# Substitutions in a nanobody designed against an SRPBCC family protein

A strand valine lay at the centre of the site on the target, an SRPBCC family protein from Actinomycetes. It belonged to a hydrophobic patch bordered by glutamates, which the starting nanobody (VHH) covered with its CDR loops and part of its framework.

Target sequence: MPEIARRRRTQPPPPHIVYQALIDPDRDPRRPWLILHEDEQRPEVAEMVEPALVVWTSIWPWRRDARIGFELSGSRRSSTTVCWILTVDDPVPDDETILRMRKRVNELINANLRSTFGQ

Starting nanobody: QWQLVESGGGLVQAGGSLRLSCTASGFTVSSYVMGWYRQTAGNEREWVAFIATFGLTVYADSVKGRFTISRDNAKNTVYLQMNSLKPEDTAVYYCAAVIFSGLSYTKYWGQGTPVTVSS

A model of the two together, with the target as the first chain:
């Protein structure tokens, strides 16, 4: 499956905490972060191996073959380096669509999820 | 019936290389997250590397850059290429298939293959 985007950033808590947030986004209803647009759908966890791997199904109903893979690295006493990887089947979307898809994953993970750890 | 058979372990000098193989029967390796674990005497098994069904690979920090997990679907086999081996890599290495049920998972284990790295 072609990779169309990735981003590597640090999240403050250790990997087991980031892992739990990714497999159960509604775990803390006082701090919602998986805020989807009307043209998006809730992802399901397709694959998971604690604490290093989570794979989501697509958030886009118009591109259901998309997958969002999360590589989590770090120790139990450190922050987590999160690399998310967005893949699709052929045909690959045009550049404008790729940019919008990348922006949405960045907003959900690198902005929304991250803000839950600062509060 | 499911079976995982590891091979390729042995004695090697520090700085050397080994390639471990894990051949599956009764299921298709590309349909599951496959991984390698290792265990030293008196300790729990620790994860080493995983390969997701769509091909994303993840590594424990202690082996990143030295070990490579790969998959040959035609041979129904998963490999662990281990380079720049260190004495602390000495362990029994286990292949595993990860089986998901909802938000839980179990692992189906091979028998293990011992690796000894001499200084």
């Amino acid at each position: 499956m072609p990779e169309i985007a990735r981003r590597r950033r640090t999240q403050p808590p250790p990997p087991h905490i980031v892992y739990q947030a990714l497999i159960d986004p509604d775990r803390d209803p006082r701090r919602p972060w998986l805020i989807l647009h009307e043209d998006e759908q809730r992802p399901e966890v397709a694959e998971m191996v604690e604490p290093a791997l989570v794979v989501w199904t697509s958030i886009w109903p118009w591109r259901r073959d998309a997958r969002i893979g999360f590589e989590l690295s770090g120790s139990r006493r450190s922050s987590t380096t999160v690399c998310w990887i967005l893949t699709v089947d052929d045909p690959v979307p045009d550049d404008e669509t790729i940019l919008r898809m990348r922006k949405r994953v960045n907003e959900l993970i690198n902005a929304n999820l991250r803000s839950t750890f600062g509060q | 019936q499911w079976q995982l058979v590891e091979s390729g372990g042995g004695l090697v000098q520090a700085g050397g290389s080994l390639r471990l193989s894990c051949t599956a029967s009764g299921f298709t390796v590309s349909s599951y997250v496959m991984g390698w674990y290792r265990q030293t005497a008196g300790n729990e098994r620790e994860w080493v590397a995983f390969i997701a069904t769509f091909g994303l690979t993840v590594y424990a920090d202690s082996v990143k850059g030295r070990f490579t997990i790969s998959r040959d679907n035609a041979k129904n086999t998963v490999y662990l290429q281990m380079n720049s081996l260190k004495p602390e890599d000495t362990a029994v290495y286990y292949c595993a298939a990860v089986i998901f049920s909802g938000l839980s998972y179990t692992k189906y284990w091979g028998q293990g293959t011992p690796v000894t790295v001499s200084s």

All structures and binding effects described here were predicted by computation, and none was measured in an experiment. Residues are numbered sequentially along each chain, without an antibody numbering scheme. Each step was made on the template, meaning the best design up to that point.

## Step 1: V33K/T57E

V33K/T57E was flagged as probably binding far more loosely than the template, and was discarded. Val33 in CDR1 had rested against target Glu47, Val49 and Leu53, while Thr57 in CDR2 only grazed target Glu71. The variant could not be placed reliably on the target. A lysine in a largely nonpolar spot or a glutamate near another glutamate might have been responsible, but the two were not tested separately.

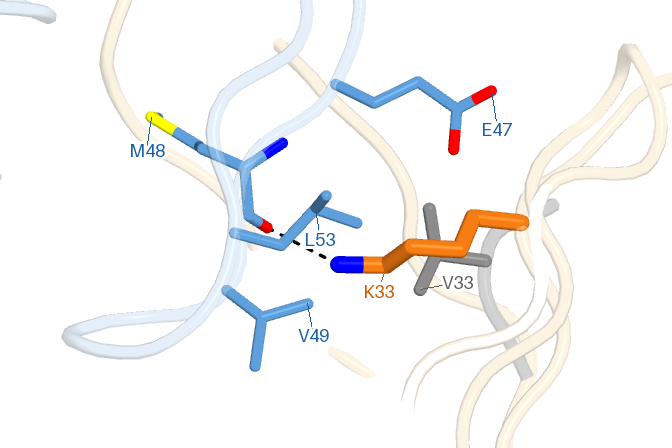
V33K beside target Glu47, Met48, Val49 and Leu53, with the old side chain in gray, the new one in orange and target residues in blue. Dashes in these pictures mark polar contacts in a single prediction; only those that persist from model to model count as bonds in the text.

## Step 2: S104V/Y105K

For S104V/Y105K, predicted binding was far weaker than the template's, and neither substitution was kept. In CDR3, Tyr105 had lain against target Met48 and hydrogen-bonded to the backbone of target Glu50, whereas Ser104 hardly reached that methionine. No dependable bound structure emerged, though the old contacts suggested that the tyrosine had more to lose.

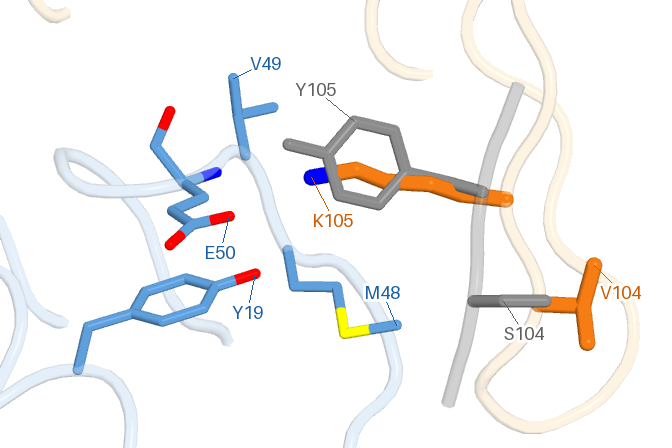
S104V/Y105K with target Tyr19, Met48, Val49 and Glu50.

## Step 3: F50K

F50K appeared to diminish predicted affinity sharply, so the template stood. Phe50 in CDR2 had covered target Val49, and with lysine there the binding mode became uncertain. Burying a charge costs favorable interactions with water, and a valine side chain presumably offered nothing in return.

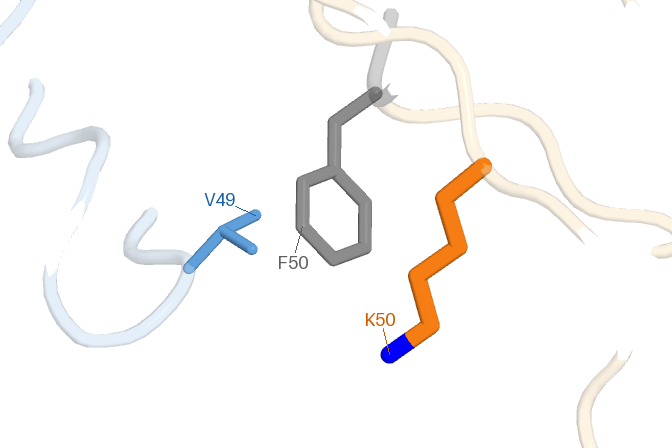
F50K with target Val49.

## Step 4: V33H

The computed verdict on V33H was a large loss, and the binder kept Val33. Its packing against target Glu47, Val49 and Leu53 gave way to a complex with no clear arrangement. Changing this position alone was therefore enough to upset the model, perhaps because histidine is both larger and more polar than valine.

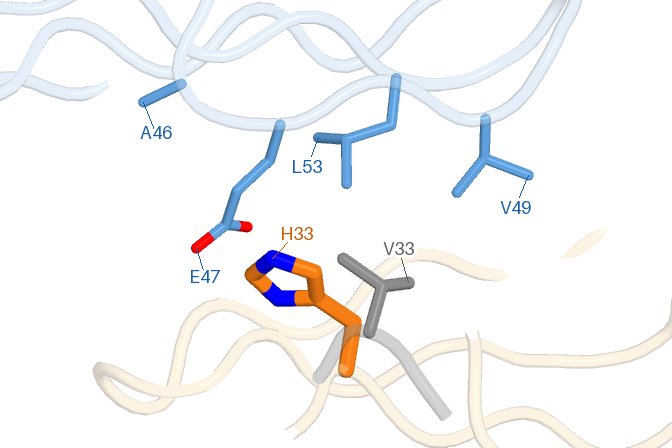
V33H with target Ala46, Glu47, Val49 and Leu53.

## Step 5: V33Y

Relative to the template, V33Y was predicted to bind far worse and was dropped. Again, no trustworthy placement was found. Lysine, histidine and tyrosine differ in chemistry but are all larger than valine, which suggested that room was limited between target Glu47, Val49 and Leu53.

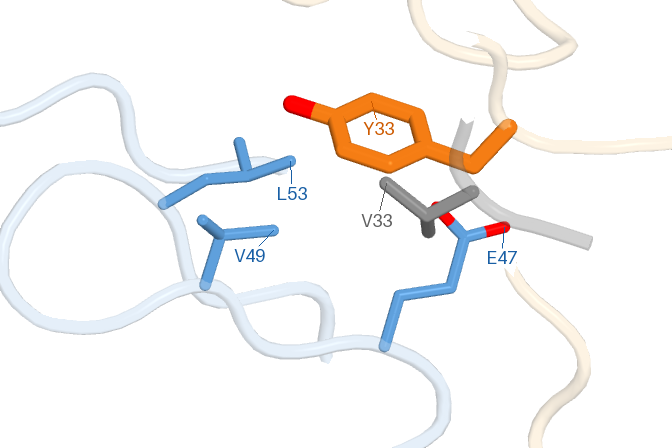
V33Y with target Glu47, Val49 and Leu53.

## Step 6: Y105K

Y105K was flagged as a far looser binder in the prediction and was set aside. Even without S104V, it left the nanobody with no convincing position on the target, so it could account for step 2. A flexible, charged lysine probably could not replace a ring that both lay on target Met48 and presented a hydrogen-bonding group to the backbone of target Glu50.

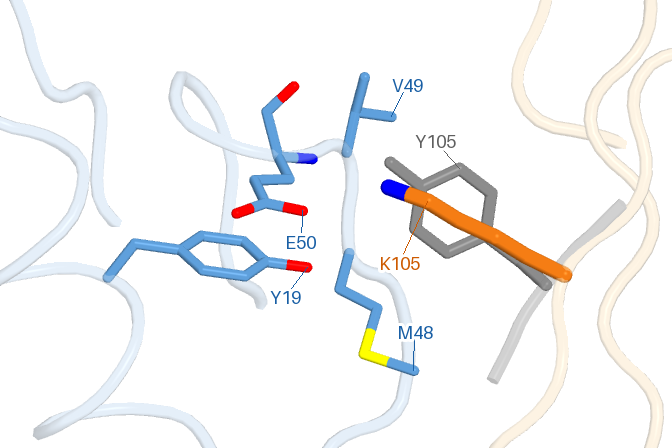
Y105K with target Tyr19, Met48, Val49 and Glu50.

## Step 7: V58R/V98L

For V58R/V98L, modelled binding was far weaker, and the template was unchanged. Val58 in CDR2 had touched target Ala52, Leu53 and Glu71, and Val98 in CDR3 had met target Val49. The new contacts could not be established. Either larger side chain might have crowded the interface, whatever attraction arginine had for the nearby glutamate.

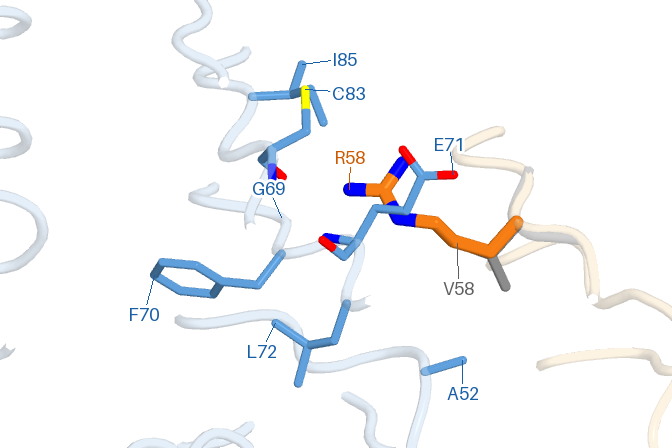
V58R, laid onto the earlier design's pose, with target residues including Ala52, Gly69, Glu71 and Ile85.

## Step 8: F50W/S104G

F50W/S104G seemed to reduce computed affinity greatly and was not kept. No reliable complex was obtained. Tryptophan preserved the aromatic character of binder Phe50 but may have been too broad to sit on target Val49. Glycine could also have loosened CDR3, although the serine it replaced had made little contact.

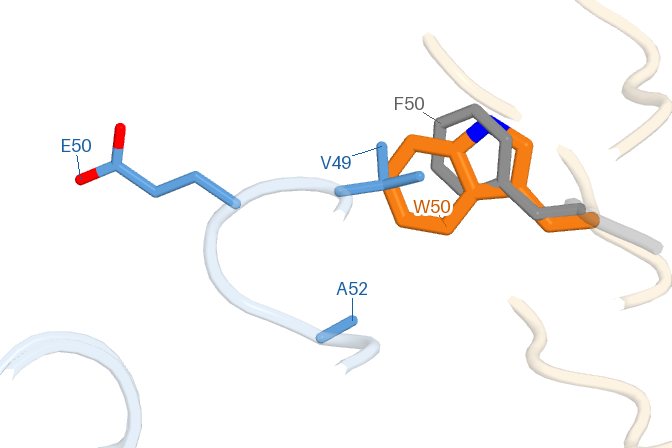
F50W with target Val49, Glu50 and Ala52.

## Step 9: V58I/Y105H

The verdict on V58I/Y105H was a large predicted gain, and this variant became the template. Binder Ile58 retained the contacts with target Ala52, Leu53 and Glu71. Binder His105 kept the hydrogen bond to the target's Glu50 backbone, and its packing extended from Met48 to Val49 and Glu50.

Elsewhere, binder Tyr59 gained a backbone hydrogen bond to target Glu71, and binder Phe54 reached target Glu47 and Arg67. Binder Trp47 and Leu56 lost touch with target Pro51 and Leu53, respectively. Isoleucine's extra carbon and histidine's smaller ring may each have let the surfaces settle closer, but this step could not divide the credit.

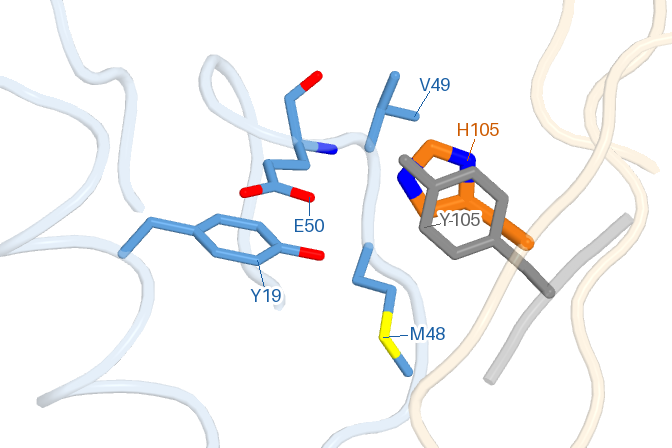
Y105H with target Tyr19, Met48, Val49 and Glu50.

## Step 10: I58V/K107G

Relative to the new template, I58V/K107G was expected to bind worse and was discarded. The restored valine touched the same target residues as isoleucine, while glycine removed binder Lys107's faint contact with target Val49. Some packing appeared elsewhere, but hydrogen bonds from binder Tyr59 to target Glu71 and from binder Asp61 to target Ser73 disappeared. This was consistent with a benefit from isoleucine, although a more flexible CDR3 could also have explained it.

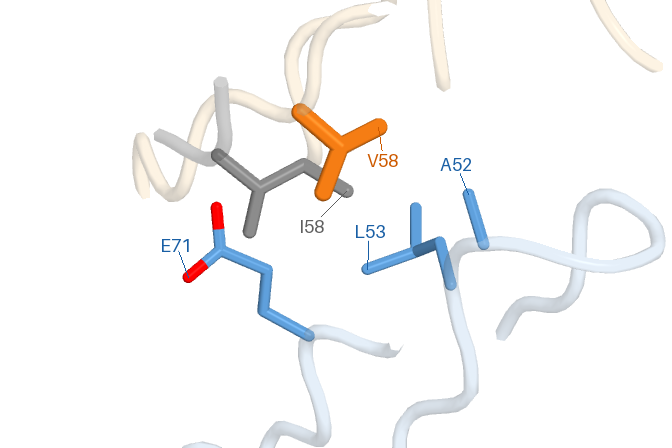
I58V with target Ala52, Leu53 and Glu71.

## Step 11: F100K

F100K was flagged as tighter than the template in the prediction and was carried forward. Binder Phe100 had leaned on target Glu47 and Met48. The lysine lay along target Val45, Ala46 and Met48 and hydrogen-bonded to the backbone of that valine, which binder Leu103 now also touched. Lysine probably suited this edge of the patch because its hydrocarbon stem could pack while its charged tip reached polar surroundings.

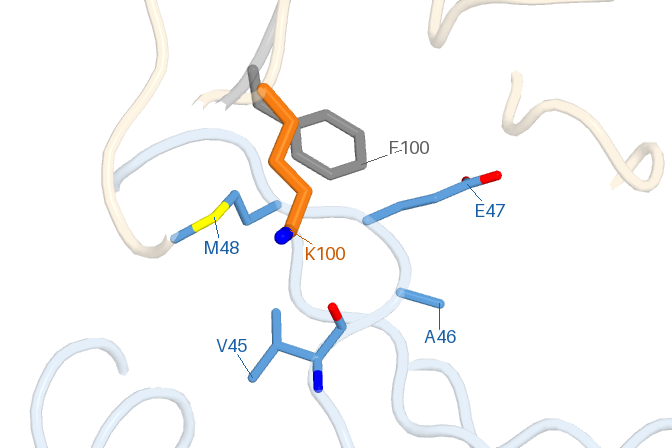
F100K with target Val45, Ala46, Glu47 and Met48.

## Step 12: I99V/K107I

For I99V/K107I, predicted binding was stronger, and both substitutions entered the template. Binder position 99 had no lasting target contact before or after, and Ile107 gave up the lysine's light touch on target Val49. Binder His105 picked up packing on target Met48, a contact also seen in step 9, while binder Lys100 lost its hydrogen bond and Leu103 left target Val45. These contacts did not explain the gain, which might have come from the shape of CDR3.

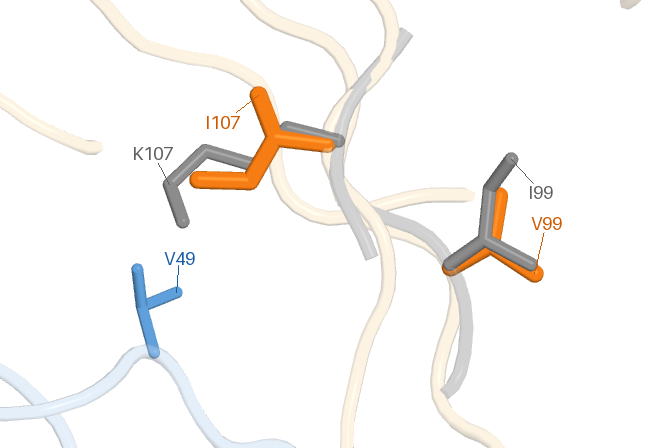
I99V/K107I with target Val49.

## Step 13: T53Y

T53Y appeared to lower predicted affinity, so the template kept Thr53. This CDR2 threonine had packed against target Glu47 and held it through both backbone and side-chain hydrogen bonds. Tyrosine lost the side-chain bond, and binder Phe54 and Tyr59 lost their contacts with target Thr87 and Glu71, respectively. Tyrosine also has a hydroxyl, but probably carried it too far from the backbone to serve.

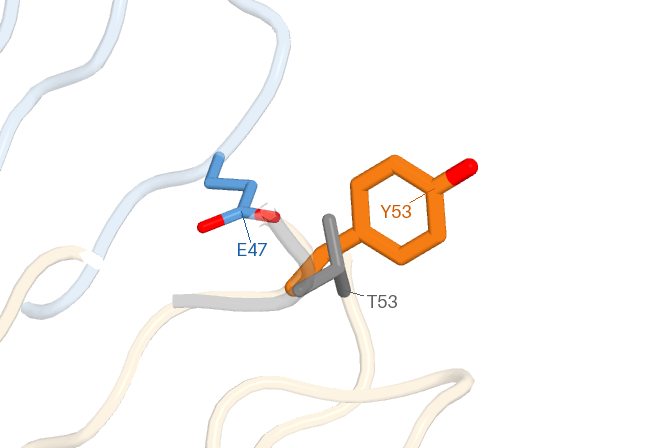
T53Y with target Glu47.

## Step 14: I58R/V98W

The computed verdict on I58R/V98W was a large loss, and the template stayed. Binder Arg58 hydrogen-bonded to the backbone of target Leu72 but abandoned the packing on target Ala52, Leu53 and Glu71. Binder Trp98 still met target Val49. Surrounding contacts shifted, with binder Val33 leaving target Leu53 and binder Trp47 leaving target Ala52. As in step 7, extra bulk at either position may have disturbed the fit.

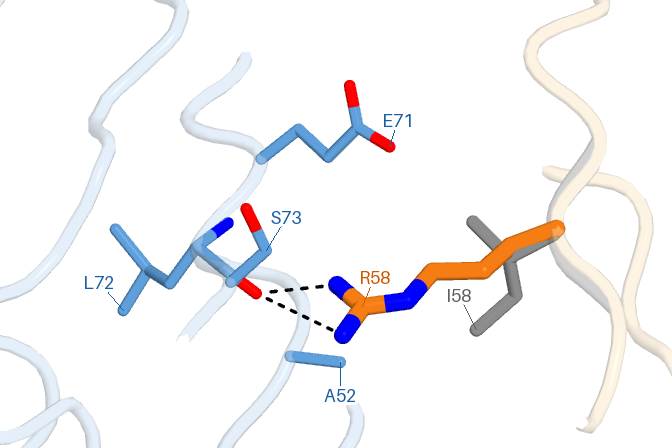
I58R, with the old binder laid onto the new pose, beside target Ala52, Glu71, Leu72 and Ser73.

## Step 15: S101M

Relative to the template, S101M was predicted to bind about the same and was not adopted. Neither side chain at this CDR3 position made persistent contact with the target, so the added hydrophobic surface presumably had nothing to cover.

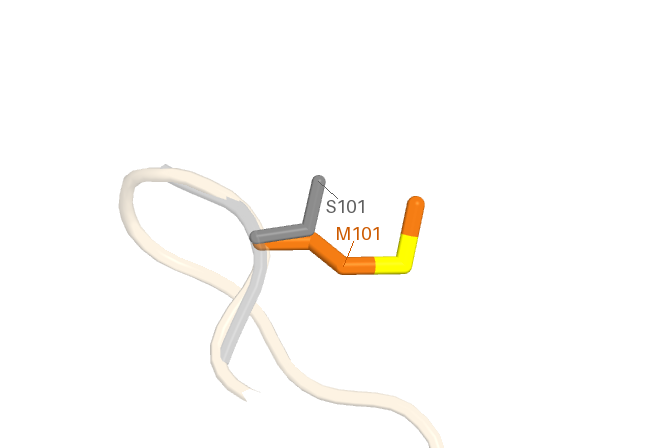
S101M, with no target residue near enough to be drawn.

## Step 16: T53V/I58T

T53V/I58T was flagged as far looser in the model and was rejected. Binder Val53 kept the packing and backbone hydrogen bond with target Glu47 but lacked the hydroxyl for the side-chain bond. Binder Thr58 touched target Glu71 but no longer Ala52 or Leu53. That glutamate also lost its hydrogen bond with binder Tyr59 and its salt bridge with binder Lys64. The pair removed a hydroxyl from a polar partner and put one beside nonpolar partners, and either mismatch could have contributed.

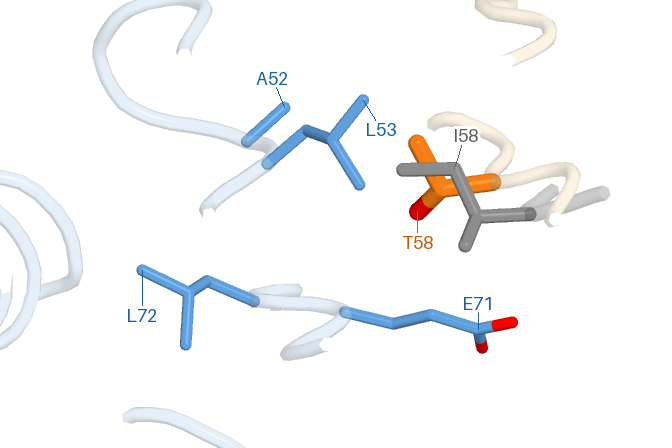
I58T with target Ala52, Leu53, Glu71 and Leu72.

## Step 17: L103R

For L103R, predicted binding was on par with that of the template, which was retained. Binder Arg103 preserved the leucine's contact with target Ile23 and added packing and a salt bridge with target Asp24. The costs of stripping water from the charges and ordering a long side chain may have cancelled the benefit.

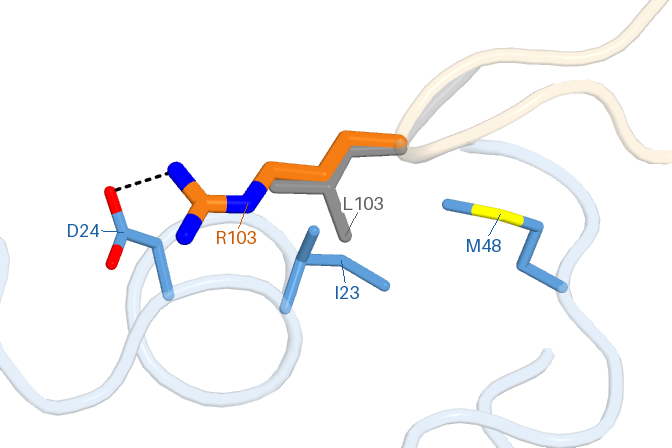
L103R with target Ile23, Asp24 and Met48.

## The best design and what the target favored

The best design was the template from step 12, carrying V58I/I99V/F100K/Y105H/K107I. It was predicted to bind far better than the starting nanobody, and its interface was modelled with confidence.

Final nanobody: QWQLVESGGGLVQAGGSLRLSCTASGFTVSSYVMGWYRQTAGNEREWVAFIATFGLTIYADSVKGRFTISRDNAKNTVYLQMNSLKPEDTAVYYCAAVVKSGLSHTIYWGQGTPVTVSS

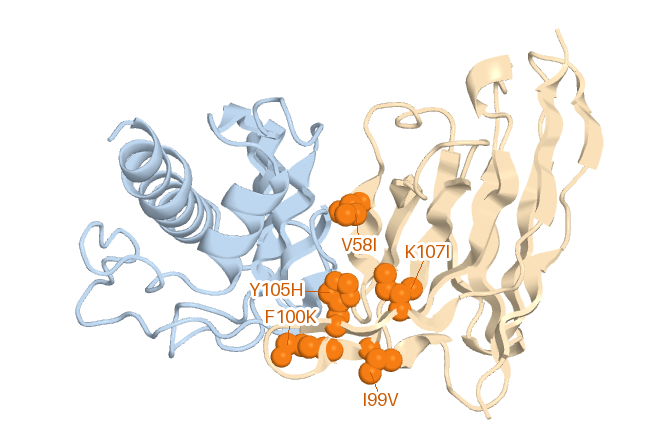
The whole final complex, with the target in pale blue, the binder in pale orange and side chains that differ from the start as orange spheres.

The predictions favored closely fitted hydrophobic side chains over target Val49, Ala52 and Leu53. On the binder, these were small valines at 33 and 98, phenylalanine at 50 and isoleucine at 58, with Trp47, Phe54 and Leu56 adding untested packing. Polar contacts framed this centre: binder Thr53 offered a short hydroxyl side chain to target Glu47, and binder Tyr59 and Lys64 engaged target Glu71. In CDR3, the models favored a hydrogen-bonding ring at 105 and lysine at 100, along with Val99 and Ile107 as a pair.

They disfavored lysine at binder positions 50 and 105, larger residues at 33, and tyrosine at 53. Arginine or threonine at 58, valine at 53, tryptophan at 50 and bulkier residues at 98 also fared poorly, though only ever alongside another substitution. At the periphery, neither methionine at binder position 101 nor a new salt bridge from 103 improved predicted binding.